The target is a bacterial NadR/Ttd14 AAA domain-containing protein, possibly just one domain of it.

Target sequence: MAGNLKVGVVGACGTGKSELVTRLKKRGIDAHHIAQEHSYTPHMWQIVTNPDILIYLKVSFNVSLERKNFNLTFDEFNEQLQRLRHAEAHADLIINTDSLTPDEVFEDVMTSLLEI

Starting nanobody, numbered sequentially rather than by an antibody scheme: QVQLQESGGGLVMTGGSLRLSCAVSGRPFFVRYLAWFRQAPGKEREFVSGMGWGSGRTYSADSVKDRFTISRDKTKNTVYLQMNSLKPEDTAVYYCAAINETGSDGYYDESFYKYWGQGTQVTVSS

Folding the sequences together gives this model.
């Protein structure tokens, strides 16, 4: 049943969206990362992809800095969060990645998807 | 997305028992934590008992941990609160609440809960 569902992944810089999507695609899941954090259209994720399942990867500012270069300011990070508000409110699953490895994020998502 | 409906409230004598139910519908497989909160008249809403949806690990407030037990029936997507040895101070509206977020440390904190039921009244008489 869930094998044909379109999965969309959103999140701020430093959350590992592309890594998660790559791993999901390798398992045969129709997964898409969506650059909602760079869009001035709050519901762009819906217009562009319109996924059946929306996954939101969450990160704190400090952890985002540790994972990315130091060019991202606190204000820029907060702008990304503002652009993501609509997607966060509509997300089916939110994963706080601060203390999770990419493997742990992937396994949590896979467990949820297999339960559908 | 996730919808919660409480039932099982009512009037009971001191020392009695009640079982509350919370039916989870919509997309229950994305729920990560589920908890019961309660609010007595004139008081702030407080955490009673909760559980991790996947792990089954349970947590209870000290005031109820020896008398209340939270459990889940996977086939019915329903969470229960078994309340034994009820006291007048347990009188409150009981709310079921759920989080669809992993990695949260704030499961005692009502502000982290995204989905809420409408509540069911429990009244314990002397």
């Amino acid at each position: 049943m869930a094998g044909n569902l379109k999965v969309g992944v959103v999140g701020a810089c430093g959350t590992g969206k592309s890594e998660l999507v790559t791993r999901l695609k390798k398992r045969g899941i129709d997964a898409h990362h969506i650059a909602q954090e760079h869009s001035y259209t709050p519901h762009m994720w819906q217009i562009v992809t319109n996924p059946d399942i929306l996954i939101y990867l969450k990160v704190s500012f400090n952890v985002s800095l540790e994972r990315k270069n130091f060019n991202l300011t606190f204000d820029e990070f907060n702008e990304q969060l503002q652009r993501l508000r609509h997607a966060e409110a509509h997300a089916d699953l939110i994963i706080n990645t601060d203390s999770l490895t990419p493997d742990e994020v992937f396994e949590d998502v896979m467990t949820s998807l297999l339960e559908i | 997305q996730v919808q919660l409906q409480e039932s099982g409230g009512g009037l009971v004598m001191t020392g009695g028992s009640l079982r509350l139910s919370c039916a989870v519908s919509g997309r229950p497989f994305f729920v990560r934590y589920l908890a019961w909160f309660r609010q007595a008249p004139g008081k702030e809403r407080e955490f009673v008992s909760g559980m991790g949806w996947g792990s089954g690990r349970t947590y209870s407030a000290d005031s109820v941990k020896d008398r209340f037990t939270i459990s889940r029936d996977k086939t019915k997507n329903t969470v229960y609160l078994q309340m034994n040895s009820l006291k007048p101070e347990d009188t409150a509206v009981y709310y079921c609440a759920a989080i669809n977020e992993t990695g949260s440390d704030g499961y005692y904190d009502e502000s982290f809960y995204k989905y809420w039921g409408q509540g069911t009244q429990v009244t314990v008489s002397s």

Every structure and binding outcome described here is a computational prediction, not a measurement.

## Mutant 1: position 100

The swap p.Asn100Ile is predicted to weaken binding greatly relative to the starting nanobody, which is the baseline. Binder Asn100, in CDR3, hydrogen-bonds to the backbone of target Ala91 and Asp92, while its own backbone pairs with target Ile94 in the adjoining strand. Isoleucine has no side-chain group that can hydrogen-bond, so it probably leaves that target loop without a partner. The mutant cannot be placed reliably on the target and is dropped.

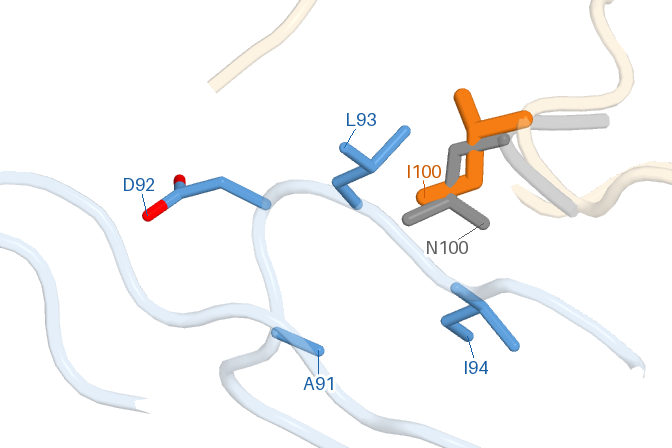
The p.Asn100Ile swap beside target Ala91, Asp92 and Ile94, with the old side chain in gray, the new one in orange and target residues in blue. Here and below, any dashes link polar atoms that lie close in one sampled model; the text follows the consensus of the predictions, so the two can differ.

## Mutant 2: positions 100 and 103

With p.Asn100Ile and p.Gly103Asn together, predicted affinity is far lower. Binder Gly103, also in CDR3, only grazes target Asn96 in the baseline. Adding an amide there does not make up for the isoleucine, and the binding mode is again uncertain.

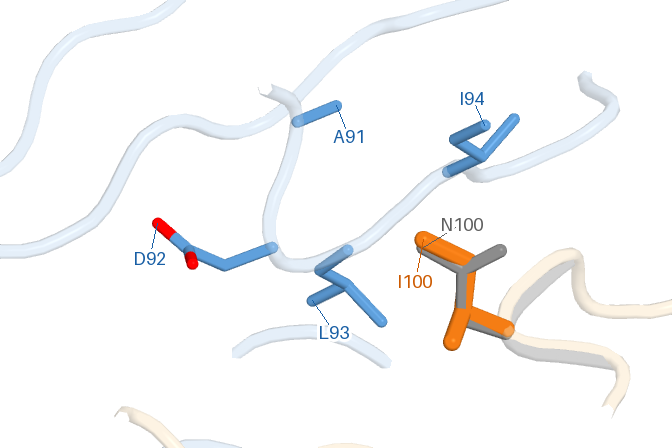
The p.Asn100Ile swap with target residues Ala91 to Ile94.

## Mutant 3: positions 100 and 111

Combining p.Asn100Pro with p.Ser111Asp is predicted to be very harmful. Proline lacks both the side-chain amide and the backbone NH, so it plausibly suits neither the target's loop nor pairing with target Ile94. Binder Ser111, in CDR3, has no consistent contact to lose. That makes proline the likelier cause, though the swaps are not separated and no dependable complex emerges.

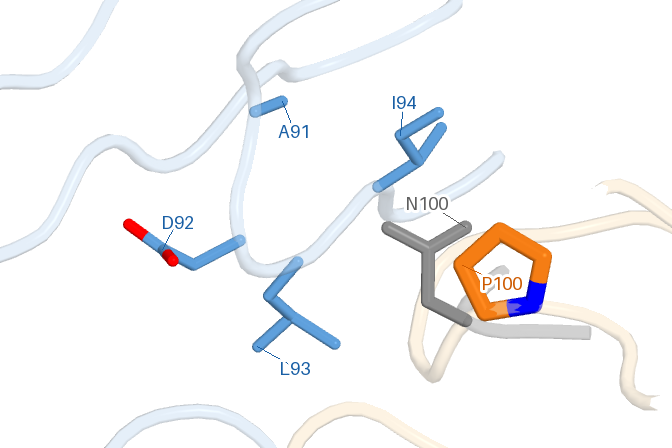
The p.Asn100Pro swap, laid onto the earlier design's pose, near target Ala91, Asp92 and Ile94.

## Mutant 4: positions 57 and 103

The pair p.Arg57Ser and p.Gly103Asp leaves predicted affinity about the same. Binder position 57, in CDR2, makes no lasting contact with either side chain. Binder Asp103 brushes target Asn96, as the glycine does, and also Ser99. Nearby, binder Glu101 gains a hydrogen bond and packing with target Asn96, and binder Thr102 settles against target Ile95. These additions bring no clear predicted benefit, so the baseline stays.

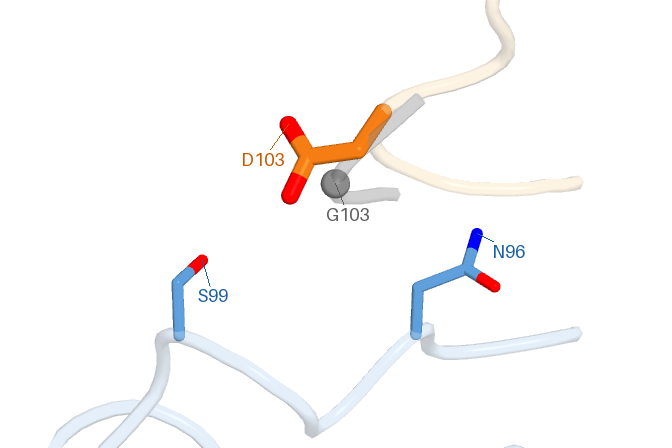
The p.Gly103Asp swap near target Asn96 and Ser99.

## Mutant 5: positions 29 and 100

Predicted binding is much weaker with p.Phe29Pro and p.Asn100Tyr. Binder Phe29, in CDR1, rests against Glu115 and Ile116 at the target's C-terminus. Proline removes that ring and constrains the loop, while tyrosine puts a bulky ring in place of the amide at binder position 100. The modelled placement is unreliable, and either swap could be responsible.

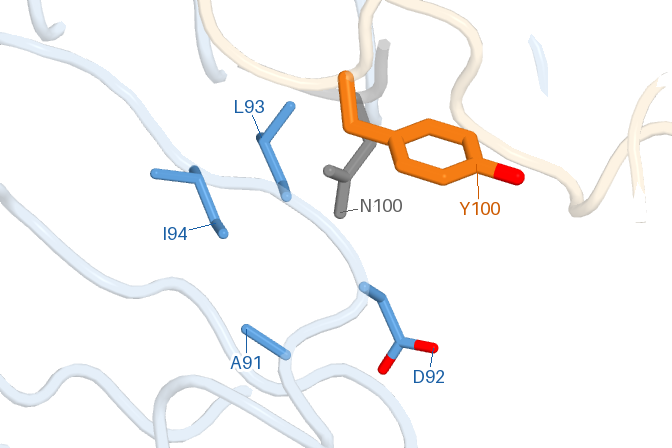
The p.Asn100Tyr swap next to target Ala91, Asp92 and Ile94.

## Mutant 6: position 100

On its own, p.Asn100Val is expected to reduce affinity sharply. Valine is close to asparagine in size but cannot donate a side-chain hydrogen bond to the backbone of target Ala91 or Asp92. Although no trustworthy complex is available to inspect, the result suggests that being small is not enough here.

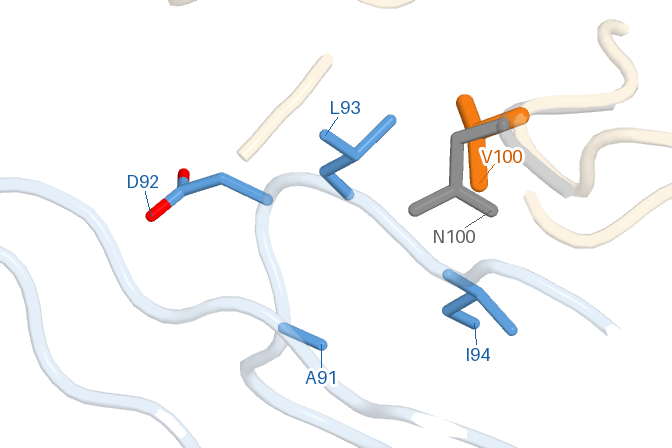
The p.Asn100Val swap alongside target residues Ala91 to Ile94.

## Mutant 7: position 100

The single swap p.Asn100Tyr is predicted to weaken binding severely, with no well-defined binding mode. Tyrosine can hydrogen-bond, but its hydroxyl lies at the far end of a rigid ring, probably out of position for the target backbone that asparagine reaches. This swap alone is enough to explain mutant 5, which therefore says little about proline at binder position 29.

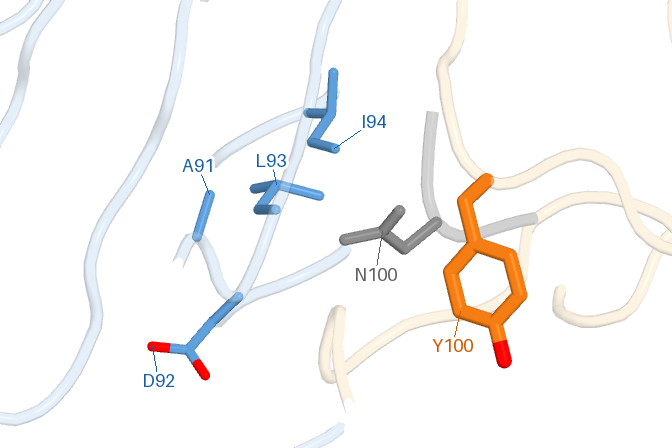
The p.Asn100Tyr swap with target Ala91, Asp92, Leu93 and Ile94.

## Mutant 8: positions 30 and 103

For p.Phe30Asn with p.Gly103Gln, predicted affinity is lower. Binder Phe30, in CDR1, lies against target Ile53, Asp92, Leu93, Ser112 and Ile116, a largely hydrophobic patch between the strands and the final helix. A small polar side chain would cover it poorly. That seems likelier to matter than glutamine at the peripheral binder position 103, but the swaps come together and the mutant's position on the target is in doubt.

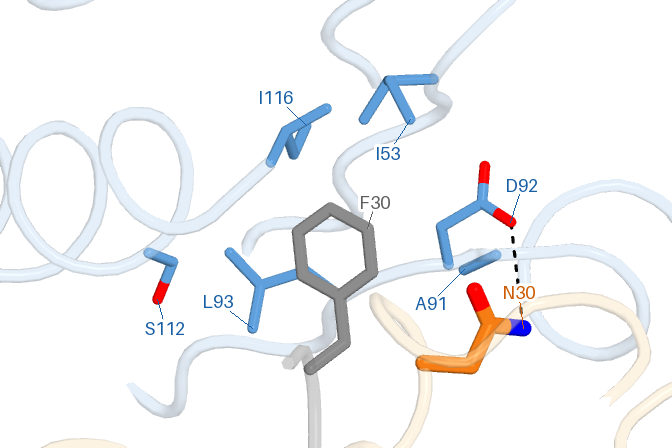
The p.Phe30Asn swap among target Ile53, Asp92, Leu93, Ser112 and Ile116.

## Mutant 9: position 100

The swap p.Asn100Lys is expected to reduce affinity greatly, and it yields no convincing complex. Lysine is a hydrogen-bond donor and might seem a match for acidic target Asp92. However, binder Asn100 engages the backbone of that residue, and a long, flexible, charged side chain probably cannot reproduce this close fit.

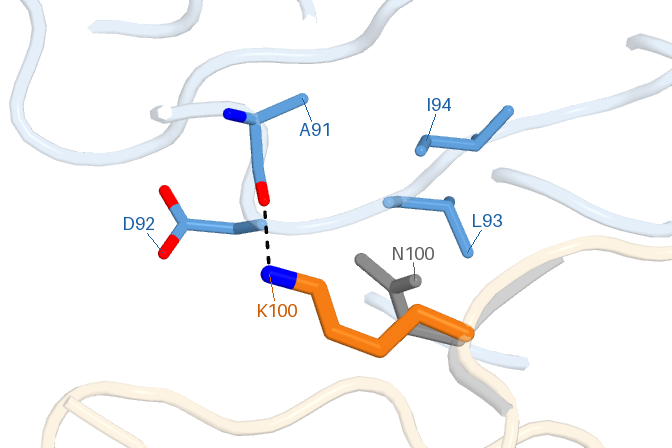
The p.Asn100Lys swap near target Ala91, Asp92 and Ile94.

## Mutant 10: positions 30 and 101

Together, p.Phe30Trp and p.Glu101Tyr are predicted to be highly harmful. Binder Glu101, in CDR3, forms a salt bridge with target Lys58 and leans on target Ile94, and tyrosine cannot supply that charge. Tryptophan may also be too large for the patch that binder Phe30 occupies. With no reliable placement, their shares of the loss are unknown.

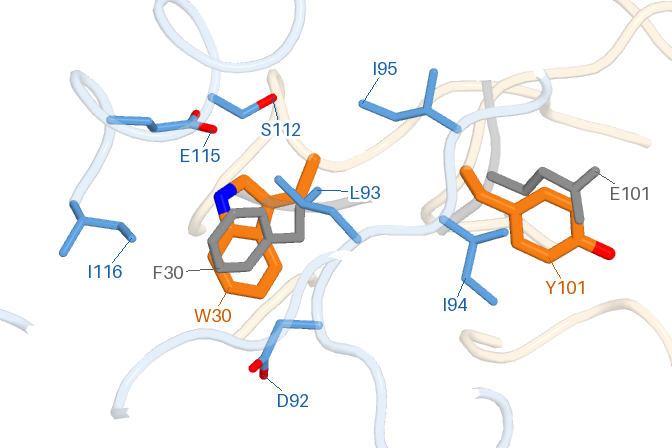
The p.Phe30Trp and p.Glu101Tyr swaps, with target residues including Leu93, Ile94, Ser112 and Ile116.

## Mutant 11: positions 101 and 114

Predicted binding is far weaker when p.Glu101Phe accompanies p.Lys114Leu. Phenylalanine removes the binder's charge partner for target Lys58. Binder Lys114, late in CDR3, only skims target Glu88, Ala89 and Ala91, and leucine strips the charge there too. The lost salt bridge is a plausible link to mutant 10, but neither swap is isolated and the modelled complex is uncertain.

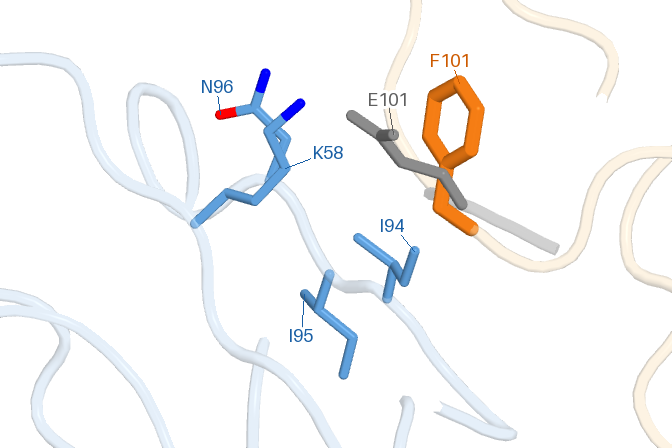
The p.Glu101Phe swap beside target Lys58, Ile94 and Asn96.

## Mutant 12: positions 100 and 115

The combination of p.Asn100His and p.Tyr115Trp is predicted to weaken binding markedly. Histidine is polar, but its ring is larger than an amide and presents its donors differently to the backbone of target Ala91 and Asp92. Binder Tyr115, in CDR3, makes only glancing contact with target Ala91. The earlier mutants point toward histidine as the cause, although without a credible placement the tryptophan cannot be cleared.

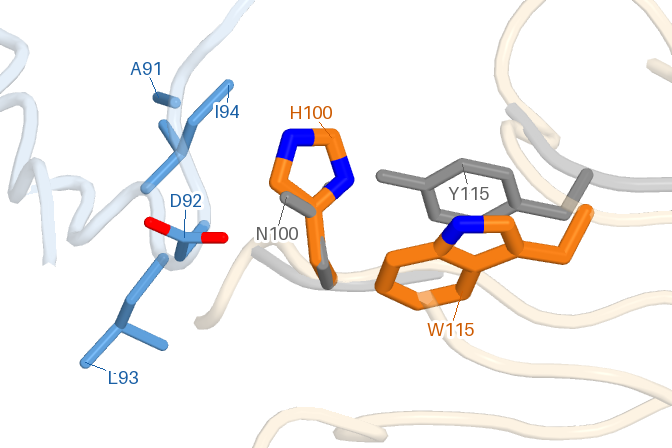
The p.Asn100His and p.Tyr115Trp swaps around target residues Ala91 to Ile94.

## Mutant 13: positions 100 and 101

With p.Asn100Ile and p.Glu101Leu, predicted affinity is much lower. These neighbors give up both the side-chain hydrogen bonds to the target's loop and the salt bridge to target Lys58, and no clear binding mode remains. Isoleucine alone already produces a large predicted loss, so leucine's effect cannot be read. The starting nanobody is still the baseline.

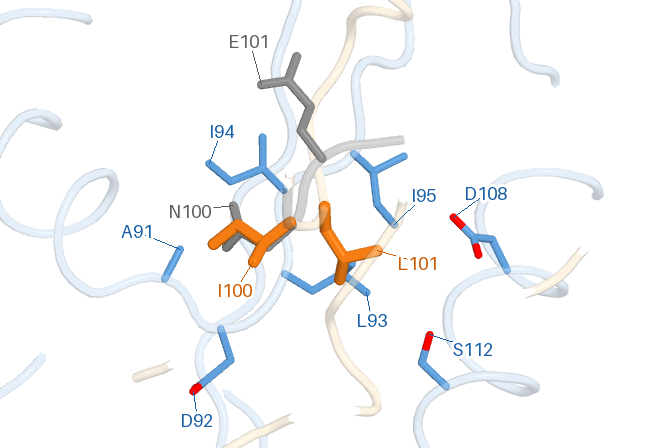
The p.Asn100Ile and p.Glu101Leu swaps, laid onto the earlier design's pose, with target residues including Ala91, Asp92, Ile94 and Ile95.

## Mutant 14: position 29

The swap p.Phe29Gln is predicted to strengthen binding. Where binder Phe29 lies against target Glu115 and Ile116, glutamine lies against Ser112 and Ile116. A flexible polar side chain may suit this partly polar helix end better than an aromatic ring does.

CDR3 also gains contacts. Binder Thr102 packs against target Ile95 and hydrogen-bonds to the backbone of target Asn96, and binder Lys114 hydrogen-bonds to the backbone of target Ala91. This suggests that the whole nanobody seats a little differently. Gln29 is carried into the new baseline.

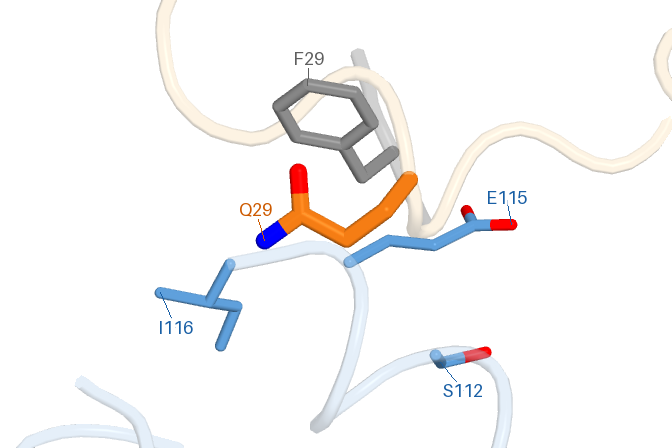
The p.Phe29Gln swap near target Ser112, Glu115 and Ile116.

## Mutant 15: positions 28 and 114

Adding p.Pro28Val and p.Lys114Arg to the Gln29 baseline is expected to enhance affinity. Binder position 28 has no regular target contact before or after, though removing proline may let CDR1 relax. Binder Lys114 hydrogen-bonds to the backbone of target Ala89 and Ala91, whereas arginine keeps only the Ala89 bond, so the contacts of the swapped residues do not explain the gain.

Elsewhere, the backbone of binder Gln29 gains a hydrogen bond to target Ser112. Binder Thr102 trades its earlier bond with target Asn96 for a backbone-to-backbone one and adds a hydrogen bond to target Asp108, while binder Arg32 loses its packing against target Leu93. Neither swap can be credited alone, and both join the baseline.

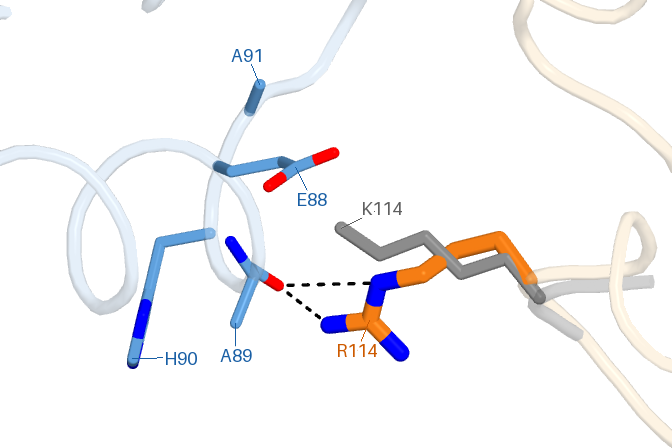
The p.Lys114Arg swap with target Glu88, Ala89, His90 and Ala91.

## Mutant 16: positions 29 and 30

Against this baseline, p.Gln29Asn with p.Phe30Trp is predicted to weaken binding drastically. Binder Gln29 touches target Ser112, Glu115 and Ile116, but the shorter asparagine keeps only Glu115, and the backbone hydrogen bond to Ser112 disappears. Binder Trp30 retains target Ile53 and Asp92 but loses Leu93 and Ser112.

Binder Arg27 also loses its salt bridge to target Asp92 and its hydrogen bond to the backbone of target Asp52. A new hydrogen bond from binder Gln1 to target Asp92 does not compensate. CDR1 appears to be displaced, perhaps by the larger ring, though the shorter amide could contribute. Neither swap is kept.

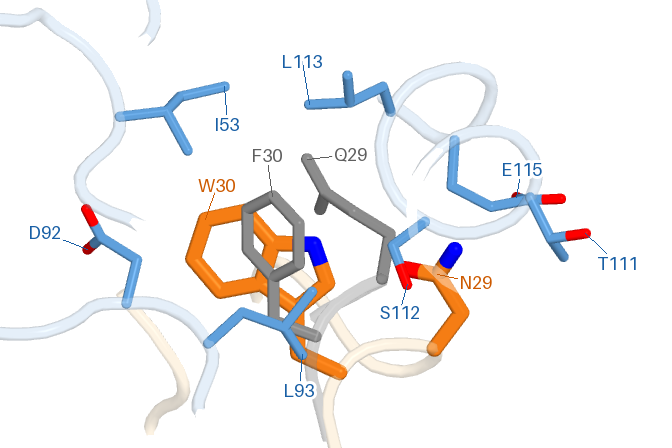
The p.Gln29Asn and p.Phe30Trp swaps, with target residues including Ile53, Asp92, Leu93, Ser112 and Glu115.

## The resulting design

The best design is mutant 15, carrying p.Pro28Val, p.Phe29Gln and p.Lys114Arg. Its predicted binding is far stronger than that of the starting nanobody, and its interface is modelled with confidence.

Final sequence: QVQLQESGGGLVMTGGSLRLSCAVSGRVQFVRYLAWFRQAPGKEREFVSGMGWGSGRTYSADSVKDRFTISRDKTKNTVYLQMNSLKPEDTAVYYCAAINETGSDGYYDESFYRYWGQGTQVTVSS

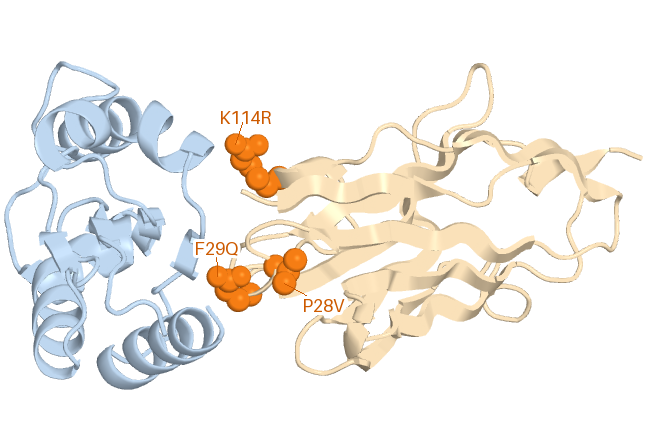
The whole final complex, with the target in pale blue, the binder in pale orange and the side chains that differ from the start as orange spheres.

## What this target wants

The predictions favor a CDR3 that runs along the target strand from Ile94 to Asn96, pairing with it through the backbones of binder Asn100 and Thr102. The clearest preference is for asparagine at binder position 100, whose short amide reaches the backbone of target Ala91 and Asp92. Isoleucine, valine, tyrosine and lysine each cause a large predicted loss there, and mutants carrying proline or histidine fare similarly. Binder Glu101 is worth keeping opposite target Lys58, although it is only ever replaced alongside other swaps.

In CDR1, the predictions favor glutamine over phenylalanine at binder position 29, against the end of the target's helix, and phenylalanine at position 30, on the patch around target Ile53 and Leu93. Asparagine or tryptophan at position 30 appears only in double mutants with weaker predicted binding. Binder Arg27 and Arg32, never swapped, supply positive charge for target Asp92 and Asp108, respectively.

At the edges, binder Val28 and Arg114 are favored as a pair, and positions 57 and 103 accept serine and aspartate together. The main things to avoid are replacing the polar CDR3 anchors with hydrophobic or bulky side chains and changing the size of the ring at binder position 30.